Biochemist: Our target is the arsenate-mycothiol transferase ArsC2: MAKIKVLFLCTGNSARSQMAEAFLKKYAGDKYDVYSAGIEPQEINPLTREVMQEIGIDLRDQYSKHVNVYMGKMHFGYLITVCSDAEEKCPSTFPGIGNRLHWFFEDPASFDVPENERLQKFRKIRDKIDQRIKKWLKKQVDNN

The starting binder is an antibody Fv, numbered sequentially along each chain: VH: QVQLQESGPGLVKPSETLSLTCTVSGFISIYRLYHWVRQAPGKGLEWLGVIFYQGITGYNTPFTSRLTISVDTSKNQFSLKLSSVTAADTAVYYCARDFTDALKHWGQGTLVTVSS VL: EIVLTQSPDFQSVTPKEKVTITCRASQSVLELLHWYQQKPDQSPKLLIKHADILQSGIPSRFSGSGSGTDFTLTINSLEAEDAATYYCQQSGRYPWTFGQGTKLEIK

Modelled complex:
């Protein structure tokens, strides 16, 4: 049976959606084809790479890209936004797309804090995304 | 704070086209969807349709043959045209802007009466 | 099309009491169920989005719960200004639809 396609979306595709792609691939890559994109793509944040590496996840095969590389070319079973609730530039979902989910996480790069404290923000958001994906996967199993 | 304002004629004759414009403060965001909702006097809310920056639309089923929603980003406006109106189209018309698939920002509404 | 059925249609309530309004969807809308308050001659006001996310500026006596097909709006200690019509609305599938409304009046 073909894997279900999942697209994670945030504004920059440099932190939250990259983390989410990596976690879902790790935990359920046998059931899901996982992608991420942004509306204003920026390079993957070095701190994103660092905090994921701390838990043994290498992002070398991931990259930032505009959602238009997928729009109209690929059908997704799930479109999941991972922006903050206050983030005006976070993309909305579109008519005709399958299941839509909106998970709210602060942008770890948006804090005006010293560098050491910024790394802690990335770790906290990483862990929240990890927990949210595990919760979602458990719900998918229980509903089957 | 985003603000939306409906404008257009308050009286439309049967069989003619109802035409409304919503002006959005600041600019039409490529990140958001823009909606029309109406409410007949004493009745509930009825979703009419949606448009986003690229001009892609979705319409509620009863309106697919009569409704056109359009956007003009240079004027920060989106518009509704409903053709072949009858008395049943008398309603307060609201424009709205979503945020994460919820209708967070609403215009104040404008009453359109369909009468001879 | 997803039909939303609210219960009750109308309720007259004593101040400080708890009010529960339900919304049942004919098909699952996941978490994409929202609650609005509308007072006479006013635009609807978003109270709760995604079943349980209270909006900024809305009193904490309002809360929401549910997922899938069964959803609840609760007002834990009703105040006089809460007299209004309440609507649920789903955005899980197009076309978007509203419930028929629940009118609350104060005794």
């Amino acid at each position: 049976m073909a894997k279900i396609k999942v697209l994670f979306l945030c504004t920059g595709n440099s932190a939250r959606s990259q983390m989410a792609e990596a976690f879902l691939k790790k935990y359920a890559g046998d059931k899901y084809d996982v992608y991420s994109a942004g509306i204003e793509p920026q390079e993957i944040n070095p701190l994103t790479r660092e905090v994921m590496q701390e838990i043994g996840i290498d992002l070398r095969d991931q990259y930032s890209k505009h959602v238009n590389v997928y729009m109209g070319k690929m059908h997704f079973g799930y479109l999941i936004t991972v922006c903050s609730d206050a983030e005006e530039k976070c993309p909305s979902t579109f008519p005709g797309i399958g299941n839509r989910l909106h998970w709210f996480f602060e942008d770890p790069a948006s804090f005006d804090v010293p560098e050491n404290e910024r790394l802690q923000k990335f770790r906290k958001i990483r862990d929240k995304i990890d927990q949210r994906i595990k919760k979602w996967l458990k719900k998918q199993v229980d509903n089957n | 704070q985003v603000q939306l304002q409906e404008s257009g004629p308050g009286l439309v004759k049967p069989s003619e086209t109802l035409s409304l414009t919503c002006t959005v403060s600041g600019f039409i965001s490529i990140y958001r969807l823009y909606h029309w909702v109406r409410q007949a006097p004493g009745k509930g809310l009825e979703w009419l349709g949606v448009i986003f920056y690229q001009g892609i639309t979705g319409y509620n089923t009863p309106f697919t043959s009569r409704l056109t929603i359009s956007v003009d980003t240079s004027k920060n406006q989106f518009s509704l045209k409903l053709s072949s109106v009858t008395a049943a189209d008398t309603a307060v018309y609201y424009c709205a802007r979503d945020f994460t698939d919820a209708l967070k920002h609403w215009g104040q509404g404008t009453l359109v009466t369909v009468s001879s | 099309e997803i039909v939303l059925t609210q219960s009750p249609d109308f309720q007259s309530v004593t101040p400080k009491e708890k009010v529960t309004i339900t919304c049942r969807a004919s098909q699952s809308v996941l978490e994409l169920l929202h609650w609005y308050q509308q007072k006479p001659d006013q635009s609807p006001k978003l109270l709760i989005k995604h079943a349980d996310i209270l909006q900024s500026g809305i009193p904490s006596r309002f809360s929401g719960s549910g997922s899938g097909t069964d959803f609840t709006l609760t007002i834990n200690s009703l105040e006089a200004e809460d007299a209004a019509t309440y609507y649920c609305q789903q955005s899980g599938r197009y076309p978007w639809t509203f419930g028929q409304g629940t009118k609350l009046e104060i005794k």

Where does it sit?

Structural biologist: The heavy chain covers target loop residues Ile39 and much of Asp85 to Pro95. Both chains reach the target strand carrying Asn99, Arg100 and His102. All structures and changes in binding here are computed, not measured. I call antibody residues heavy or light.

Biochemist: The first round puts lysine in place of heavy Ile30 and glutamate in place of light Tyr94. True or false: binding strengthens.

Structural biologist: True, predicted binding improves. Heavy Ile30 has no lasting contact, whereas lysine lies against target Ile39 and forms a salt bridge with Glu40. Light Tyr94 only grazes target Arg100; glutamate pairs with that charge, rests on Pro95 and hydrogen-bonds to the Gly96 backbone. Complementary charges probably help, though neither replacement is isolated. Both enter the running best.

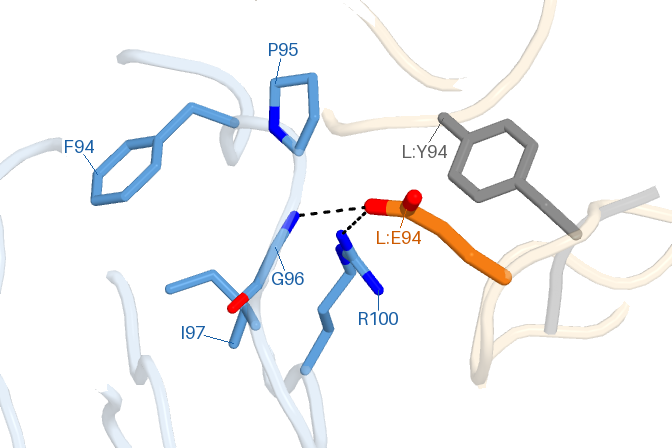
Glutamate in place of light Tyr94 near target Pro95, Gly96 and Arg100, with the old side chain gray, the new orange and the target blue. Only one of the repeated predictions is pictured each time, with dashes for its possible hydrogen bonds; the text follows the consensus of the predictions, so the two can differ.

Biochemist: Is arginine in place of each of heavy Tyr31, heavy Gln54 and light Ser91 a downgrade?

Structural biologist: Yes, a large predicted downgrade, with no reliable binding position. In the running best, heavy Tyr31 nestles among target Ile39, Lys89 and Pro91 and hydrogen-bonds to Glu40. Heavy Gln54 bonds to target Asn68, and light Ser91 brushes target Arg100. Long, positive side chains may fit poorly, especially near target Lys89 and Arg100.

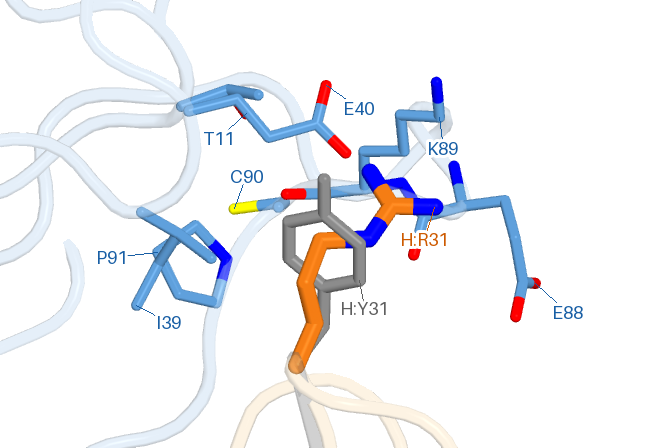
Arginine in place of heavy Tyr31, overlaid on the earlier pose near target Ile39, Glu40 and Lys89.

Biochemist: Is binding enhanced by histidine in place of heavy Gln54 and glutamine in place of light Glu94?

Structural biologist: No, it is predicted to be greatly diminished, and the antibody's placement is uncertain. Glutamine has roughly the shape of light Glu94 but lacks its charge for target Arg100. Histidine may also disturb the hydrogen bond to target Asn68.

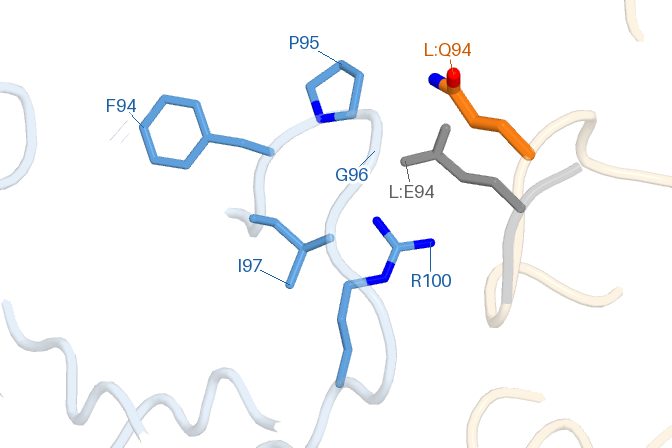
Glutamine in place of light Glu94, beside target Gly96 and Arg100.

Biochemist: In which direction do tyrosine in place of heavy Leu33 and valine in place of heavy Thr57 push binding?

Structural biologist: Downward, in the prediction. Leucine fits against target Ser92, Thr93 and Phe94; tyrosine keeps only Thr93, adding a hydrogen bond to its backbone. Valine loses threonine's faint touch on target Pro95. Heavy Lys30 and Tyr31 also lose packing, suggesting that the larger ring displaces their loop.

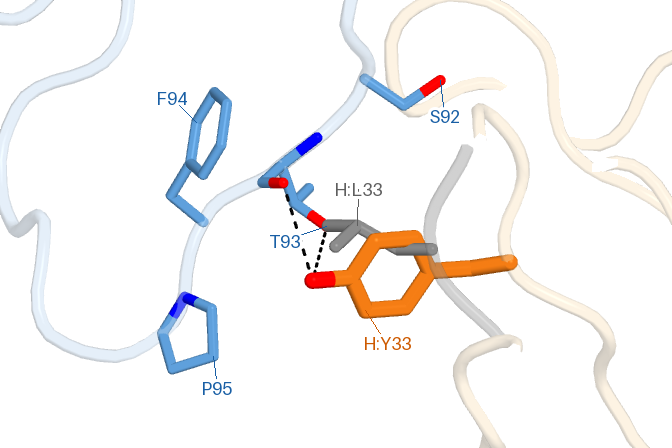
Tyrosine in place of heavy Leu33, beside target Ser92, Thr93 and Phe94.

Biochemist: How does a variant with arginine in place of heavy Lys30 and serine in place of light Glu94 rank?

Structural biologist: Far below the running best in predicted binding, without a dependable pose. Arginine could in principle still pair with target Glu40, but short, neutral serine cannot form the salt bridge to target Arg100. That makes serine my likelier suspect.

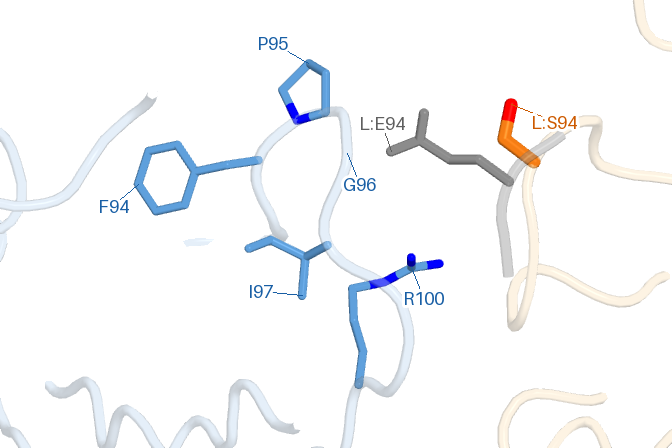
Serine in place of light Glu94, near target Pro95, Gly96 and Arg100.

Biochemist: Could glutamate in place of heavy Asp98 and asparagine in place of heavy Phe99 give a tighter hold?

Structural biologist: No, a much looser hold is expected. Aspartate hydrogen-bonds to target Ser92, which the longer glutamate merely skims. Phenylalanine lies against target Asp85 and Glu88, and asparagine loses both. Heavy Thr100 and Asp101 each lose a hydrogen bond too, so the whole loop may sit less well.

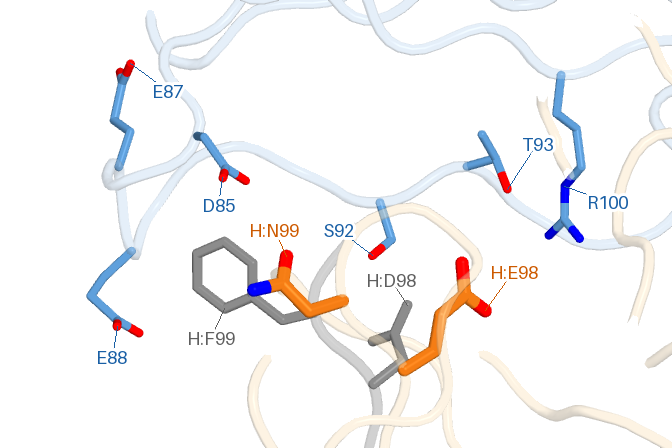
Glutamate in place of heavy Asp98 and asparagine in place of heavy Phe99, near target Asp85, Glu88 and Ser92.

Biochemist: True or false: asparagine in place of heavy Thr100 strengthens binding.

Structural biologist: False; modelled binding weakens. Asparagine still meets target His102 and adds Phe104, but threonine's backbone hydrogen bond to target Ser92 disappears. So does the salt bridge between light Lys49 and target Asp85. The extra packing apparently cannot repay those polar links.

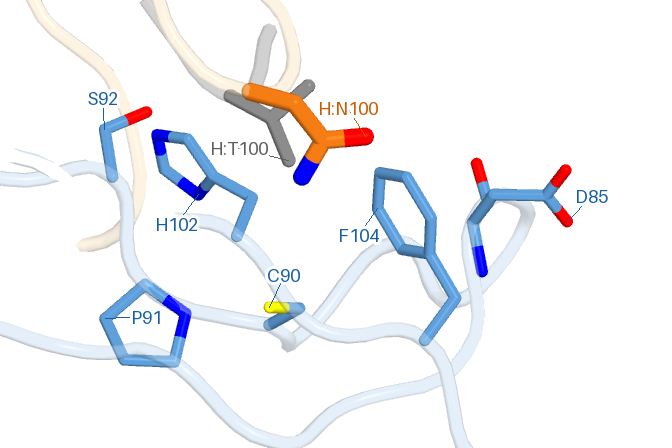
Asparagine in place of heavy Thr100, among target Ser92, His102 and Phe104.

Biochemist: Should asparagine in place of heavy Arg32, with arginine in place of heavy Gln54, count as a downgrade?

Structural biologist: Yes, a severe one by prediction, leaving no trustworthy pose. Heavy Arg32 hydrogen-bonds to the backbone of target Cys90, which asparagine may be too short to reach. The glutamine bonded to target Asn68 goes as well, so either replacement could be responsible.

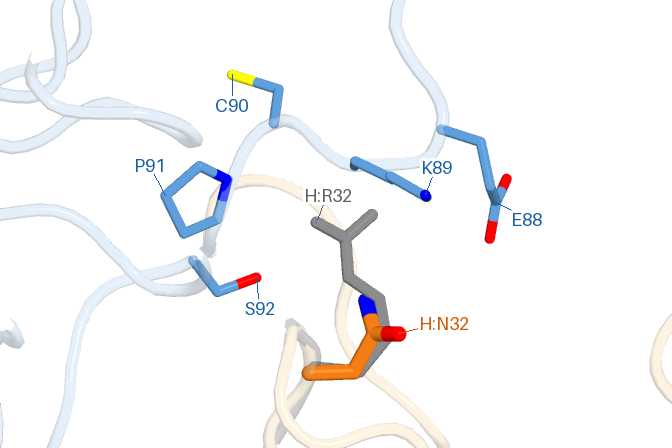
Asparagine in place of heavy Arg32, overlaid on the earlier pose near target Glu88 and Cys90.

Biochemist: Does lysine in place of heavy Arg32, by itself, enhance binding?

Structural biologist: No, predicted binding is diminished. Lysine keeps the bond to the target Cys90 backbone and adds one to that of Glu88. However, neighbouring heavy Tyr31 loses its contact with target Pro91 and a hydrogen bond to Ser92. Arginine's shape seems to matter beyond its charge.

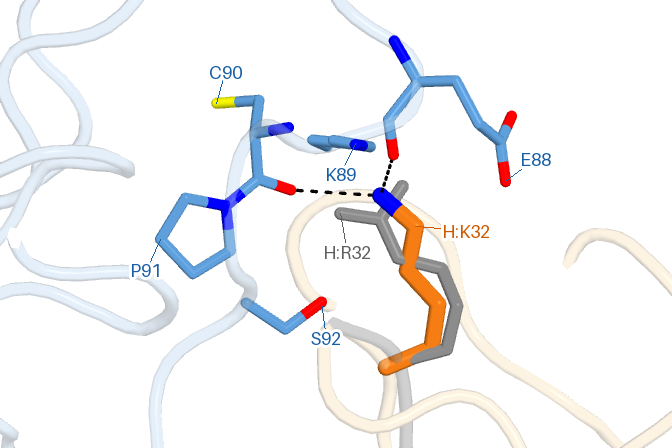
Lysine in place of heavy Arg32, beside target Glu88, Cys90 and Pro91.

Biochemist: This round has glutamate in place of heavy Leu33, alanine in place of heavy Phe52 and tyrosine in place of light Glu94. Which way does binding move?

Structural biologist: Steeply downward, as computed, with no convincing placement. The variant gives up leucine's packing along target Ser92 to Phe94, the ring against target Met71 and Phe94, and the light chain's charge partner for target Arg100. The starting design docks with light Tyr94, so the losses probably compound.

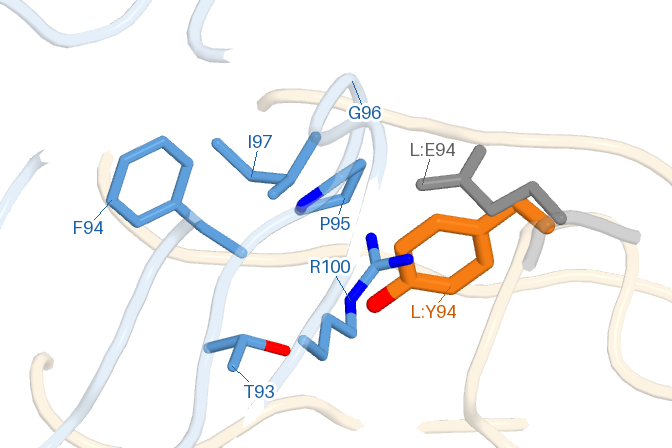
Tyrosine in place of light Glu94, overlaid on the earlier pose near target Pro95 and Arg100.

Biochemist: Where does serine in place of light Leu30 rank against the running best?

Structural biologist: Above it in predicted binding, so serine is carried forward. Leucine rests on target Leu101, which serine hardly reaches, while heavy Thr100 gains a hydrogen bond to target Asp85. The local contacts do not explain the gain.

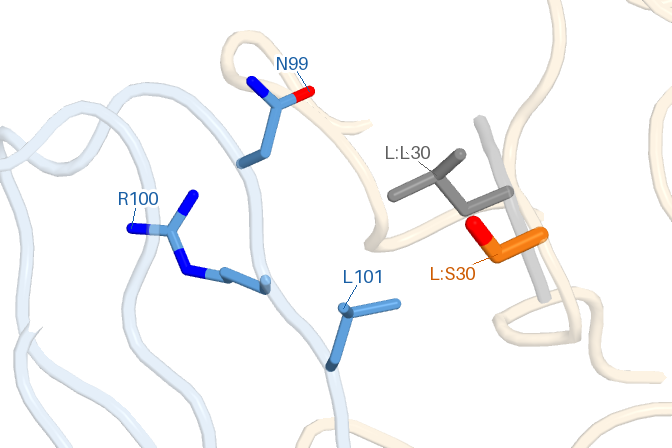
Serine in place of light Leu30, near target Asn99, Arg100 and Leu101.

Biochemist: Could methionine in place of heavy Phe52, lysine in place of heavy Arg97 and tyrosine in place of light Gly92 tighten the hold?

Structural biologist: Yes, a tighter hold is predicted, and all three join the running best. Tyrosine keeps glycine's backbone bond to target Arg100 and spreads across Asn99, Arg100 and Leu101. Flexible methionine retains target Met71 and Phe94 and adds Pro95. Lysine loses arginine's salt bridge to target Glu88, although heavy Asp101 gains one to target Arg100. The added packing plausibly helps, but no single replacement can take the credit.

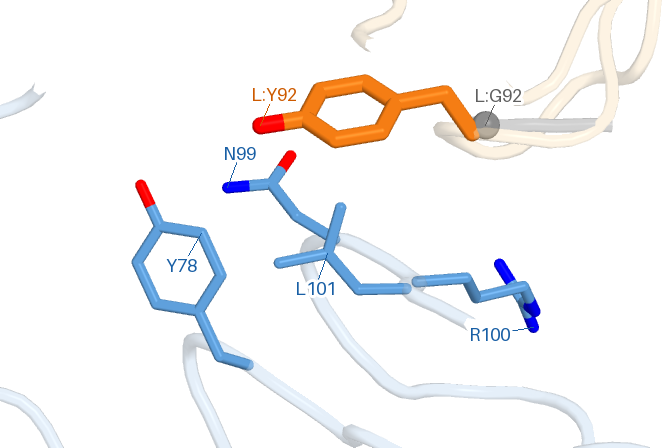
Tyrosine in place of light Gly92, beside target Asn99, Arg100 and Leu101.

Biochemist: True or false: binding strengthens with glutamate in place of heavy Leu33, glycine in place of light Tyr92 and phenylalanine in place of light Trp96.

Structural biologist: False; it is expected to weaken. Glutamate forms a salt bridge with target Arg100, and phenylalanine meets that residue more fully than tryptophan does. But the leucine and tyrosine packing vanishes, along with hydrogen bonds to target Asn68, Asp85 and Ser92. The new contacts apparently fall short of compensating.

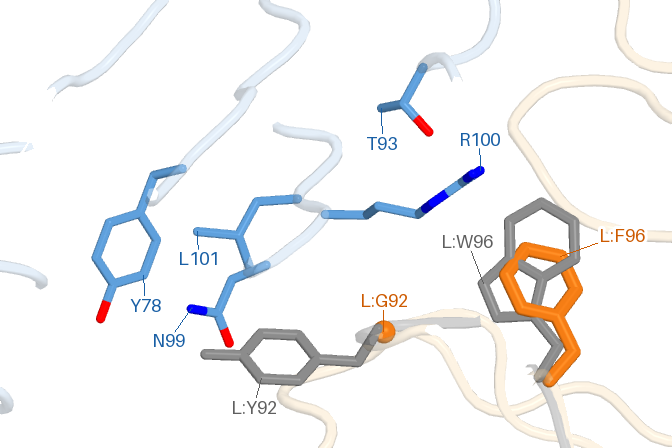
Glycine in place of light Tyr92 and phenylalanine in place of light Trp96, near target Asn99, Arg100 and Leu101.

Biochemist: Is alanine in place of heavy Met52, with glycine in place of light Tyr92, a downgrade?

Structural biologist: Yes, a predicted downgrade. Alanine reaches target Phe94 but neither Met71 nor Pro95. Glycine keeps only the backbone bond to target Arg100, and heavy Asp101 loses its salt bridge there. Both small residues probably leave useful surface uncovered.

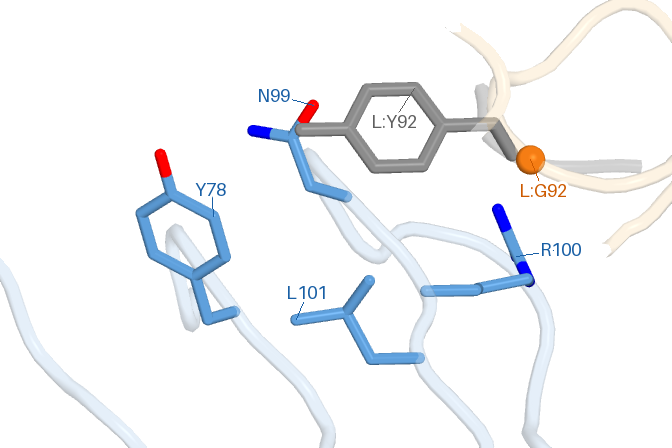
Glycine in place of light Tyr92, beside target Asn99, Arg100 and Leu101.

Biochemist: Is binding enhanced by arginine in place of heavy Tyr31, asparagine in place of heavy Arg32 and glutamate in place of heavy Asp98?

Structural biologist: No, computed binding is sharply diminished, and no pose is credible. The original residues together engage target Glu88, Lys89, Cys90 and Ser92, so replacing all three likely undermines the grip on that loop.

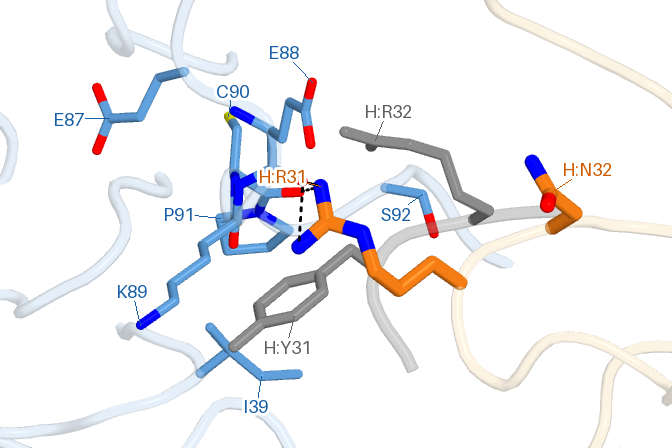
Arginine in place of heavy Tyr31 and asparagine in place of heavy Arg32, near target Ile39, Glu88, Cys90 and Ser92.

Biochemist: Which design is best overall?

Structural biologist: The one from round twelve, predicted to bind far better than the start. It carries heavy Lys30, Met52 and Lys97, with light Ser30, Tyr92 and Glu94: VH: QVQLQESGPGLVKPSETLSLTCTVSGFISKYRLYHWVRQAPGKGLEWLGVIMYQGITGYNTPFTSRLTISVDTSKNQFSLKLSSVTAADTAVYYCAKDFTDALKHWGQGTLVTVSS VL: EIVLTQSPDFQSVTPKEKVTITCRASQSVSELLHWYQQKPDQSPKLLIKHADILQSGIPSRFSGSGSGTDFTLTINSLEAEDAATYYCQQSYREPWTFGQGTKLEIK

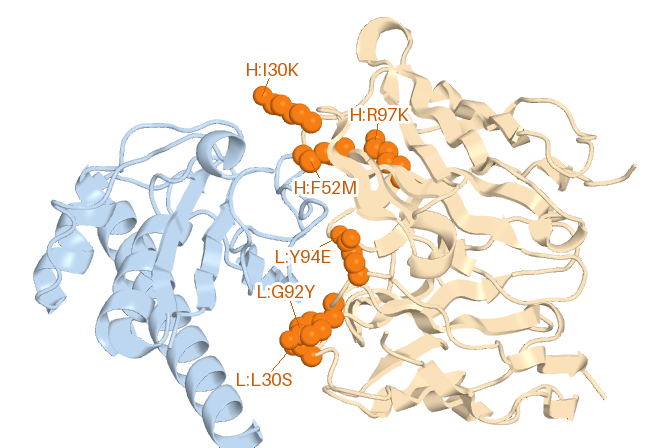
The final complex, with the target pale blue, the binder pale orange and side chains that differ from the start as orange spheres.

Biochemist: What does this target want from a binder?

Structural biologist: The predictions favor complementary charges: light Glu94 and heavy Asp101 around target Arg100, heavy Lys30 beside target Glu40, and light Lys49 beside target Asp85. They also favor substantial packing side chains, with light Tyr92 along the target strand and heavy Met52 over target Met71, Phe94 and Pro95.

Along the target loop around Ser92, they prefer a precise heavy-chain fit: aromatic Tyr31 and Phe99, long, positive Arg32, aliphatic Leu33, and compact, polar Asp98 and Thr100. Even lysine at heavy 32 or asparagine at heavy 100 lowers predicted binding on its own. With less certainty, because those replacements come in groups, the predictions advise against removing the charge at light 94, shrinking heavy 52 or light 92, or giving up heavy Tyr31 or Gln54.